The starting design was a 91-residue minibinder with helical and strand segments, and modelling could not place it on its target with any confidence. That target was a bacterial HEPN domain-containing protein.

Target sequence: MSGRIDPSWLVFDSVENAEHDRCVDCFSRPDGSLGFEEFRRDVEDGGAWTPVQHYSGLSYKTKDEALLAARKAVVWLAEALERRTR

Starting binder: HYFSEPEDQARMRQLAKFAIEAVDNGEFAPGSPVIYKAGGAMADPKSEDWLTLRLERLDDDGNYRATFSIERNDEPLESKTMTLDELKALV

The predicted pose of the binder on its target:
């Protein structure tokens, strides 16, 4: 079973790194707060996503603030986002 | 039917709103899809199934492909594809 985020949260952006063994989910909680979490998996085993750190304990007011915080916390994310927008 | 229940429809609308806002903000390049997800909302709220919306910009002429999928253990169980105009009609 996948250890992804709380199922009541709505992911509004999900980005994987080039190796497909890490992802960041950006989400909206029922109370309207925003957050993000970085996950990892062992691609060789087809493993479930597990959290890298407890970033989901943090809260932001806007999508832009959550994405900015995610880019600062997760070093590969900025490049992945730049490639998407080009 | 996963896509016909009121709870599924509500989650589809929530995801559609995020996706449409992203289109309006110019957040897509061709070939770079964006993935939206909601869990626990399907016909069984204790289910580990996820509703996924994949929105893909197909060209520079405003054509998109929206694909809703129900996924269990990261495997698609059922999917439904629609245009951007059809996606907007859900909201």
């Amino acid at each position: 079973m996948s250890g992804r985020i709380d199922p009541s949260w709505l992911v509004f952006d999900s980005v994987e790194n080039a190796e497909h063994d890490r992802c960041v989910d950006c989400f909206s909680r029922p109370d309207g707060s925003l957050g993000f979490e970085e996950f990892r998996r062992d691609v060789e085993d087809g493993g479930a996503w597990t959290p890298v750190q407890h970033y989901s304990g943090l809260s932001y007011k806007t999508k832009d603030e959550a994405l900015l915080a995610a880019r600062k916390a997760v070093v590969w994310l900025a490049e992945a986002l730049e490639r998407r927008t080009r | 039917h996963y896509f016909s229940e009121p709870e599924d429809q509500a989650r589809m609308r929530q995801l559609a709103k995020f996706a449409i806002e992203a289109v309006d903000n110019g957040e897509f390049a061709p070939g770079s899809p964006v993935i939206y997800k909601a869990g626990g909302a399907m016909a069984d709220p204790k289910s580990e199934d996820w509703l996924t919306l994949r929105l893909e910009r197909l060209d520079d002429d405003g054509n998109y492909r929206a694909t809703f999928s129900i996924e269990r253990n990261d495997e698609p169980l059922e999917s439904k594809t629609m245009t951007l105009d059809e996606l907007k009609a859900l909201v």

Every structure and binding outcome described here was computed, and none was measured. Each variant was built on the best design so far, called the reference, and compared with it.

## N73D in a loop

After N73D, the binder was predicted to bind about as before. The mutation replaced the binder's neutral Asn73 with a negatively charged aspartate of similar shape. Neither version had a reliable position on the target, so there were no contacts to compare, and Asn73 stayed.

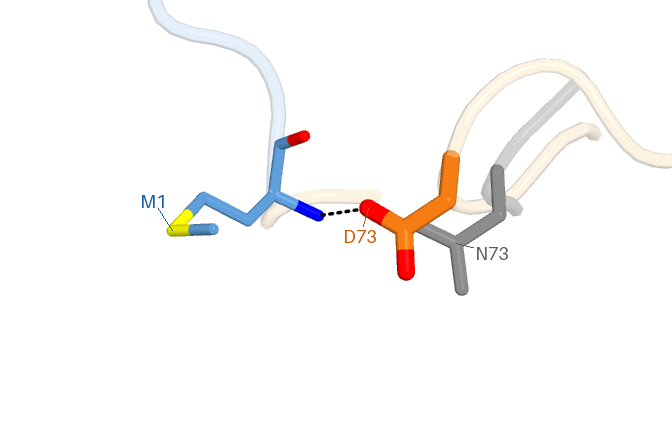
N73D near target Met1, with the old side chain in gray, the new one in orange and the target in blue. Throughout, dashed lines are the polar contacts of just the one model drawn; some don't hold up in repeat predictions, and the text doesn't count them.

## R11V in the first helix

The R11V variant's predicted engagement with the target faded. The binder's long, positive Arg11 became a short, branched valine, which generally suits helices less well. That may have mattered, but with both poses uncertain, contacts could not explain the loss. The starting design remained the reference.

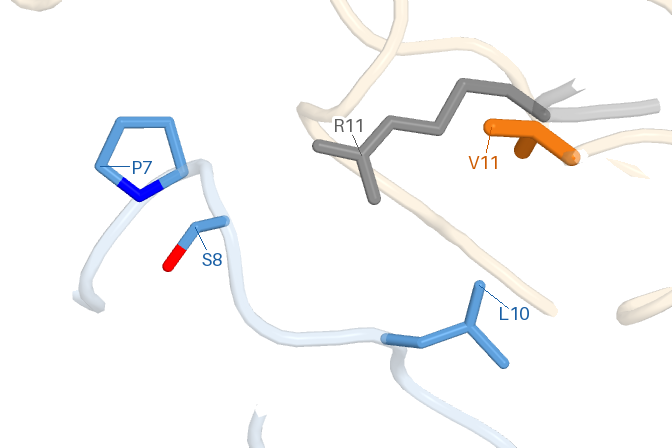
R11V with target Pro7, Ser8 and Leu10.

## G39S in the first strand

G39S brought a large predicted gain in complex formation. The binder now settled into a well-defined pose, with its Ser39 resting against target Pro7. Glycine leaves a backbone very flexible, so serine may have steadied the strand while giving the proline ring a small surface to lean on. This variant became the reference.

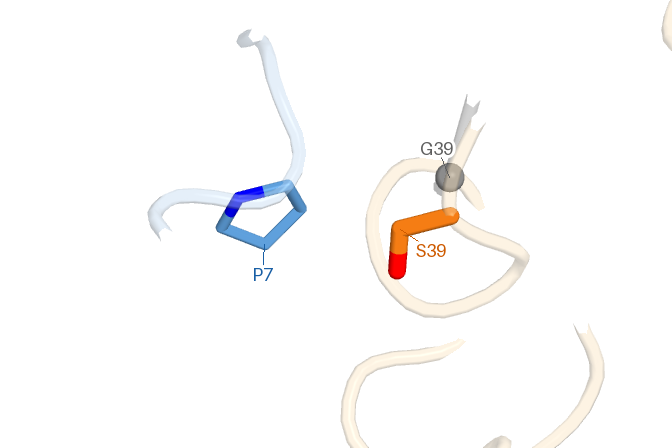
G39S beside target Pro7.

## Y36V in the first strand

Under Y36V, predicted binding was far worse. The binder's Tyr36 had lain against target Phe12, whereas valine found no lasting partner. The pose shifted, bringing binder Ala38 onto Phe12 and breaking the backbone hydrogen bond between binder Ile35 and target Ser14. Valine suits strands, but it was probably too short to replace a contact between aromatic rings. Tyr36 was kept.

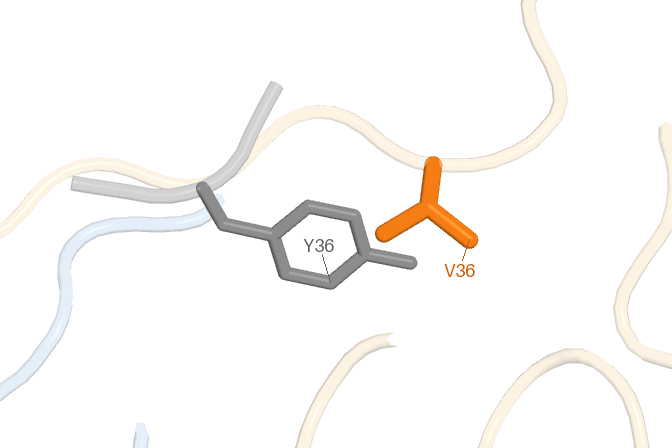
Y36V, with the old binder laid onto the new pose and no target residue near enough to draw.

## Q14W in the first helix

Following Q14W, the modelled complex was less stable. The binder's Gln14 had touched target Leu10, and tryptophan reached target Trp9 as well. Elsewhere, however, binder Ser32 lost its hold on target Arg84, and binder Ile35 lost its backbone bond to target Ser14. The bulky ring may have added local packing at the strand's expense, and it was not carried forward.

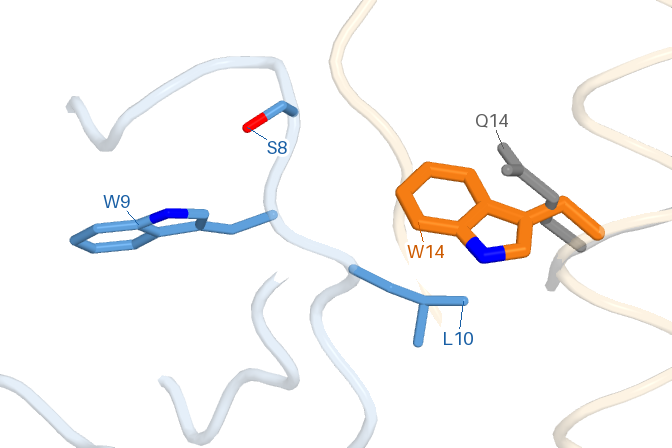
Q14W with target Ser8, Trp9 and Leu10.

## A29I in a loop

The A29I variant was predicted to be a far worse binder than the reference. The binder's Ala29 had nestled against target Thr85, while isoleucine met target Arg86 instead. Binder Ser32 again parted from target Arg84, and the backbone bond from binder Ile35 to target Ser14 broke. This loop seemed to have little room for a larger, branched side chain, and alanine stayed.

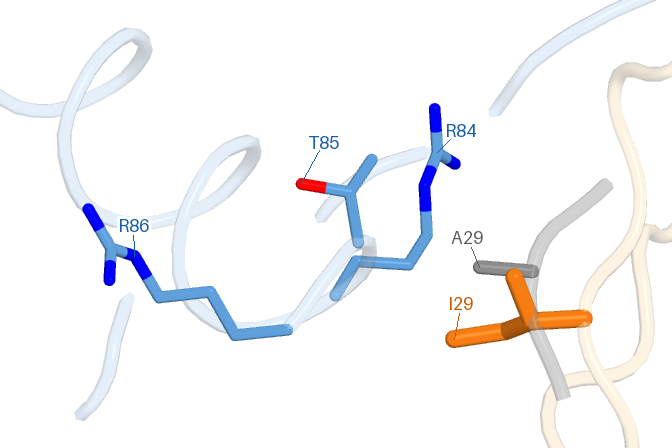
A29I alongside target Arg84, Thr85 and Arg86.

## P33Y in the first strand

After P33Y, the binder was expected to bind more tightly. Its Pro33 had only grazed target Arg84. Tyrosine lay against both Arg84 and Thr85, and its backbone hydrogen-bonded to Arg84. Binder Lys37 also gained packing on target Ser14, although binder Ser32 and Ala41 lost contacts. Proline lacks a backbone NH and fits strands poorly, so its removal may have mattered as much as the new ring. The reference now carried G39S+P33Y.

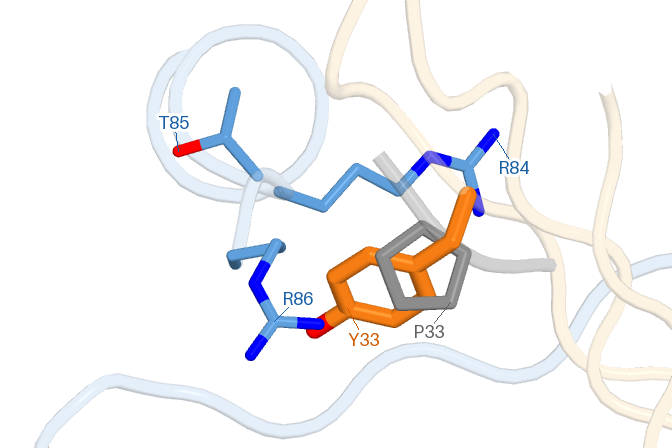
P33Y with target Arg84, Thr85 and Arg86.

## E48R in a loop

E48R meant a predicted loss for complex formation. The binder's Glu48 had formed a salt bridge with target Arg4. Arginine still touched Arg4, but offered a positive charge to a positive partner. Contacts also rearranged elsewhere, with binder Glu21 replacing Glu27 opposite target Lys63. The missing attraction to Arg4 was the simplest explanation, and Glu48 was retained.

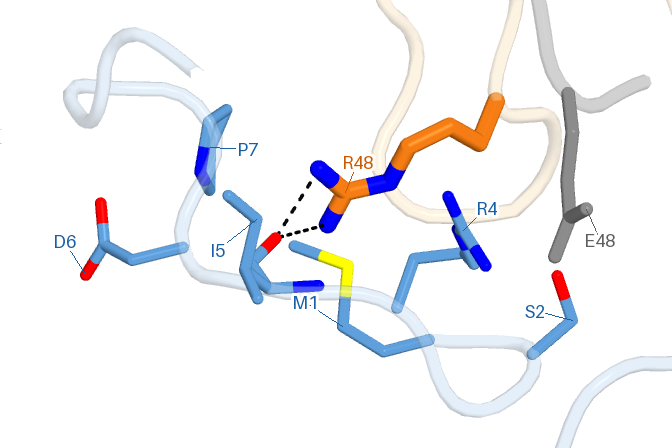
E48R near the target's N-terminal residues, including Arg4, Ile5 and Asp6.

## Y33F in the first strand

Under Y33F, computed binding was essentially unaffected. Phenylalanine only brushed target Arg84, without the backbone hydrogen bond or the packing on target Thr85 that binder Tyr33 had made. Meanwhile, binder Phe18 reached target Lys63, and binder Ala41 and Met42 reached target Pro7. These gains may have compensated, and the tyrosine hydroxyl appeared dispensable. The reference kept Tyr33.

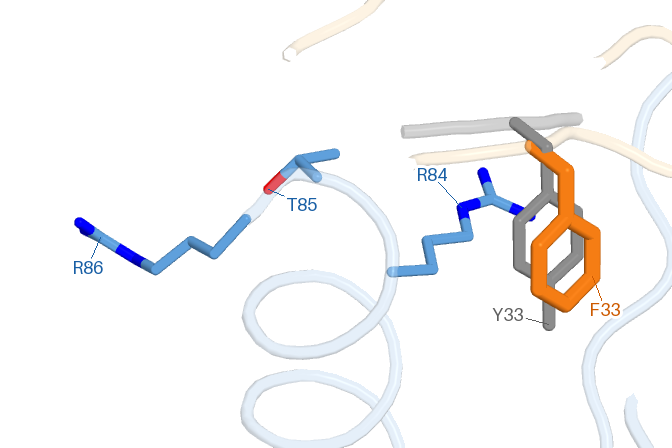
Y33F beside target Arg84, Thr85 and Arg86.

## E71A in the third strand

Following E71A, the complex was predicted to be less stable. The binder's Glu71 had leaned on target Met1, while alanine made no consistent contact. The pose moved, separating binder Phe18 from target Ser28, among other changes. The longer side chain may have helped position the target's N-terminus, though such a modest contact explained the shift only partly. The mutation was dropped.

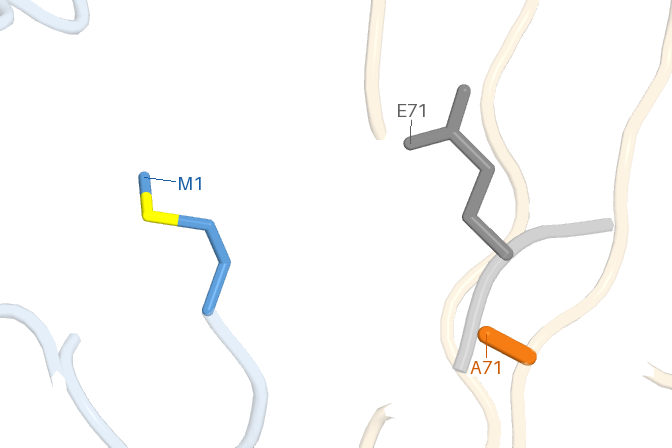
E71A with target Met1.

## I35T in the first strand

The I35T variant was modelled as a worse binder than the reference. Like the binder's Ile35, threonine touched target Ser14 and shared a backbone hydrogen bond with it, so the local contacts did not explain the loss. Farther away, binder Tyr33 lost its packing on target Arg84, and binder Phe18 left target Ser28. A smaller, more polar side chain may have supported the strand less well. Ile35 stayed.

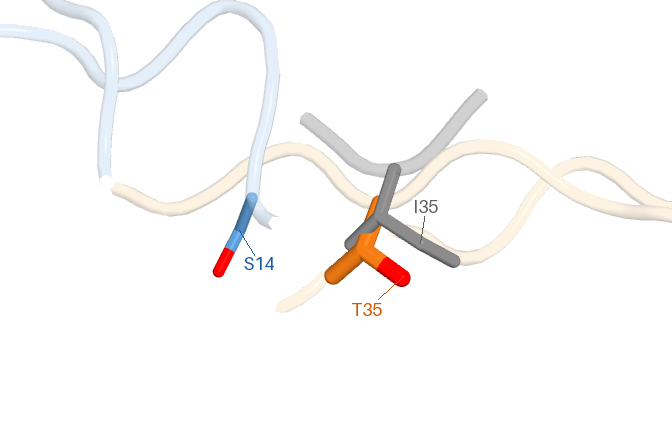
I35T next to target Ser14.

## K37Y in the first strand

The K37Y variant was predicted to bind far worse than the reference. The binder's Lys37 had hydrogen-bonded to target Ser2 and Ser14, paired its backbone with target Val11, and rested against Val11 and Ser14. With tyrosine, the binder could no longer be placed reliably. A rigid ring probably could not stand in for a slender, flexible chain whose amino tip suits serine oxygens. Lys37 was kept.

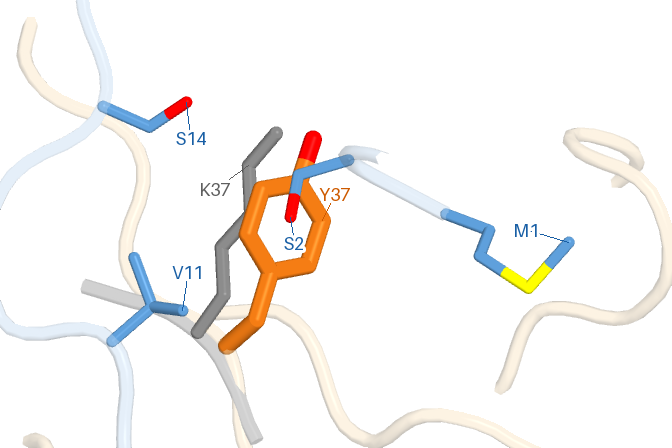
K37Y among target Met1, Ser2, Val11 and Ser14.

## E48M in a loop

After E48M, the binder was expected to bind more loosely. Methionine kept neither the salt bridge nor the packing that binder Glu48 had with target Arg4. A neutral and a positive replacement had now both fallen short, suggesting that negative charge mattered more here than a long side chain. The reference was unchanged.

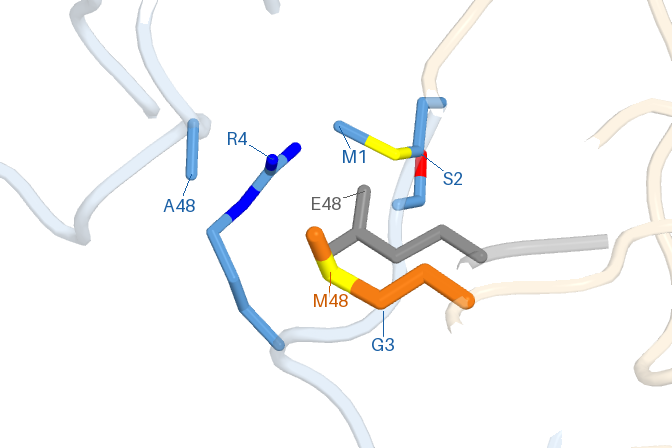
E48M with target Met1, Ser2, Gly3, Arg4 and Ala48.

## Y36R in the first strand

The Y36R variant's predicted engagement with the target fell sharply. The binder's new arginine gave up tyrosine's contact with target Phe12 for a salt bridge with target Asp13, but also sat near the positive target Arg84, and the pose shifted. Together with Y36V, this suggested that aromatic packing on Phe12 helped anchor the binder, and that a new salt bridge was no substitute. Tyr36 stayed.

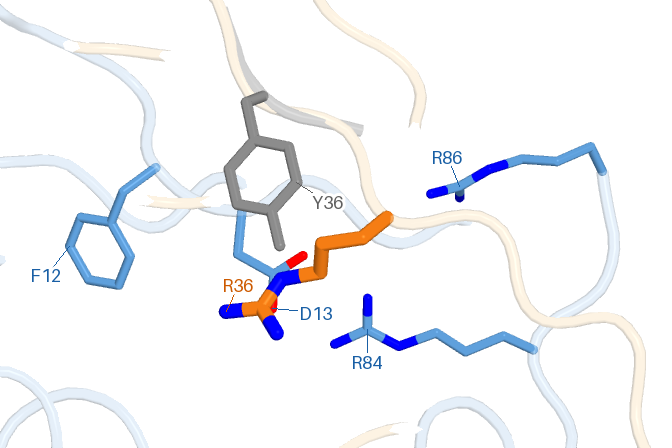
Y36R with target Phe12, Asp13, Arg84 and Arg86, the old binder laid onto the new pose.

## L15S in the first helix

L15S caused a large predicted loss in complex formation. The binder's Leu15 had only skimmed target Val11, and serine had no stable target contact, a difference too small to explain the result. Yet the pose changed, and binder Phe18 and Tyr33 lost their packing on target Ser28 and Arg84, respectively. Leucine may have supported the binder's own hydrophobic core, and it was retained.

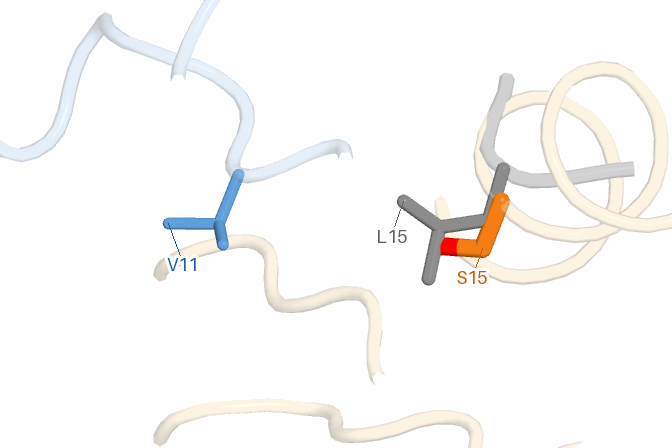
L15S near target Val11.

## V34I in the first strand

Under V34I, predicted binding was better. The binder's Val34 and its replacement both lay against target Asp13. Elsewhere, binder Phe18 gained target Lys63 and binder Ala41 and Met42 gained target Pro7, while binder Arg11 lost its hydrogen bond to the Pro7 backbone. The same gains had accompanied Y33F without benefit, so they were not a full explanation. Isoleucine may simply have filled the space better while keeping valine's strand-friendly branching. The mutation was carried forward.

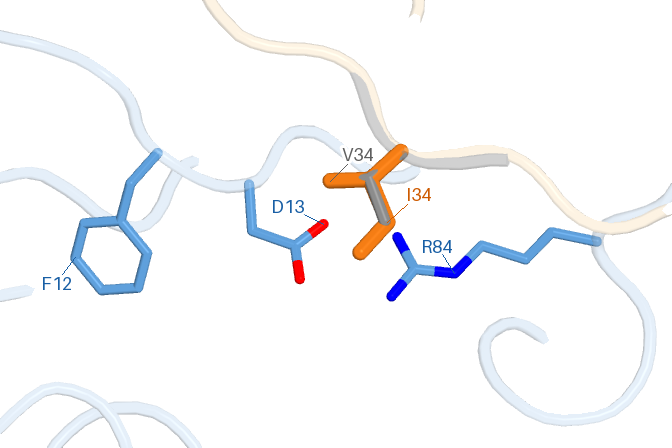
V34I with target Phe12, Asp13 and Arg84.

## What the predictions favored

The best design was G39S+P33Y+V34I, which had a confidently modelled interface and was predicted to bind far better than the start.

Final binder: HYFSEPEDQARMRQLAKFAIEAVDNGEFAPGSYIIYKASGAMADPKSEDWLTLRLERLDDDGNYRATFSIERNDEPLESKTMTLDELKALV

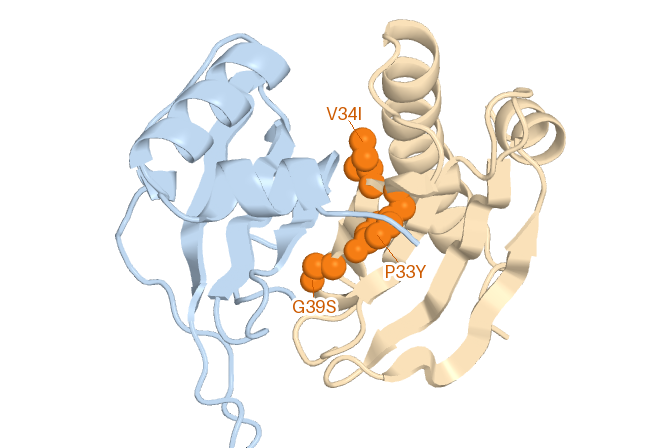
The final complex, with the target in pale blue, the binder in pale orange and the side chains that differ from the start as orange spheres.

The binder's first strand carried the heart of the interface, with Ile35 and Lys37 pairing backbone to backbone with target Ser14 and Val11. From the helix, binder Gln14 and Phe18 covered target Leu10, and Phe18 also met target Phe12. Binder Glu27, Glu56 and Asp74 formed salt bridges with target Lys63, Arg86 and Arg41, respectively, though none of these was tested by mutation.

Along that binder strand, the predictions favored an aromatic residue over proline at 33, isoleucine at 34 and 35, tyrosine at 36 against target Phe12, lysine at 37 reaching the target's serines, and serine over glycine at 39. Elsewhere in the binder, they favored leucine at 15, a small residue at 29, and glutamate at 48 and 71, although those glutamates were not among the final contacts. They argued against added bulk at 14 or 29, a ring at 37, and trading away the ring at 36, even for a salt bridge.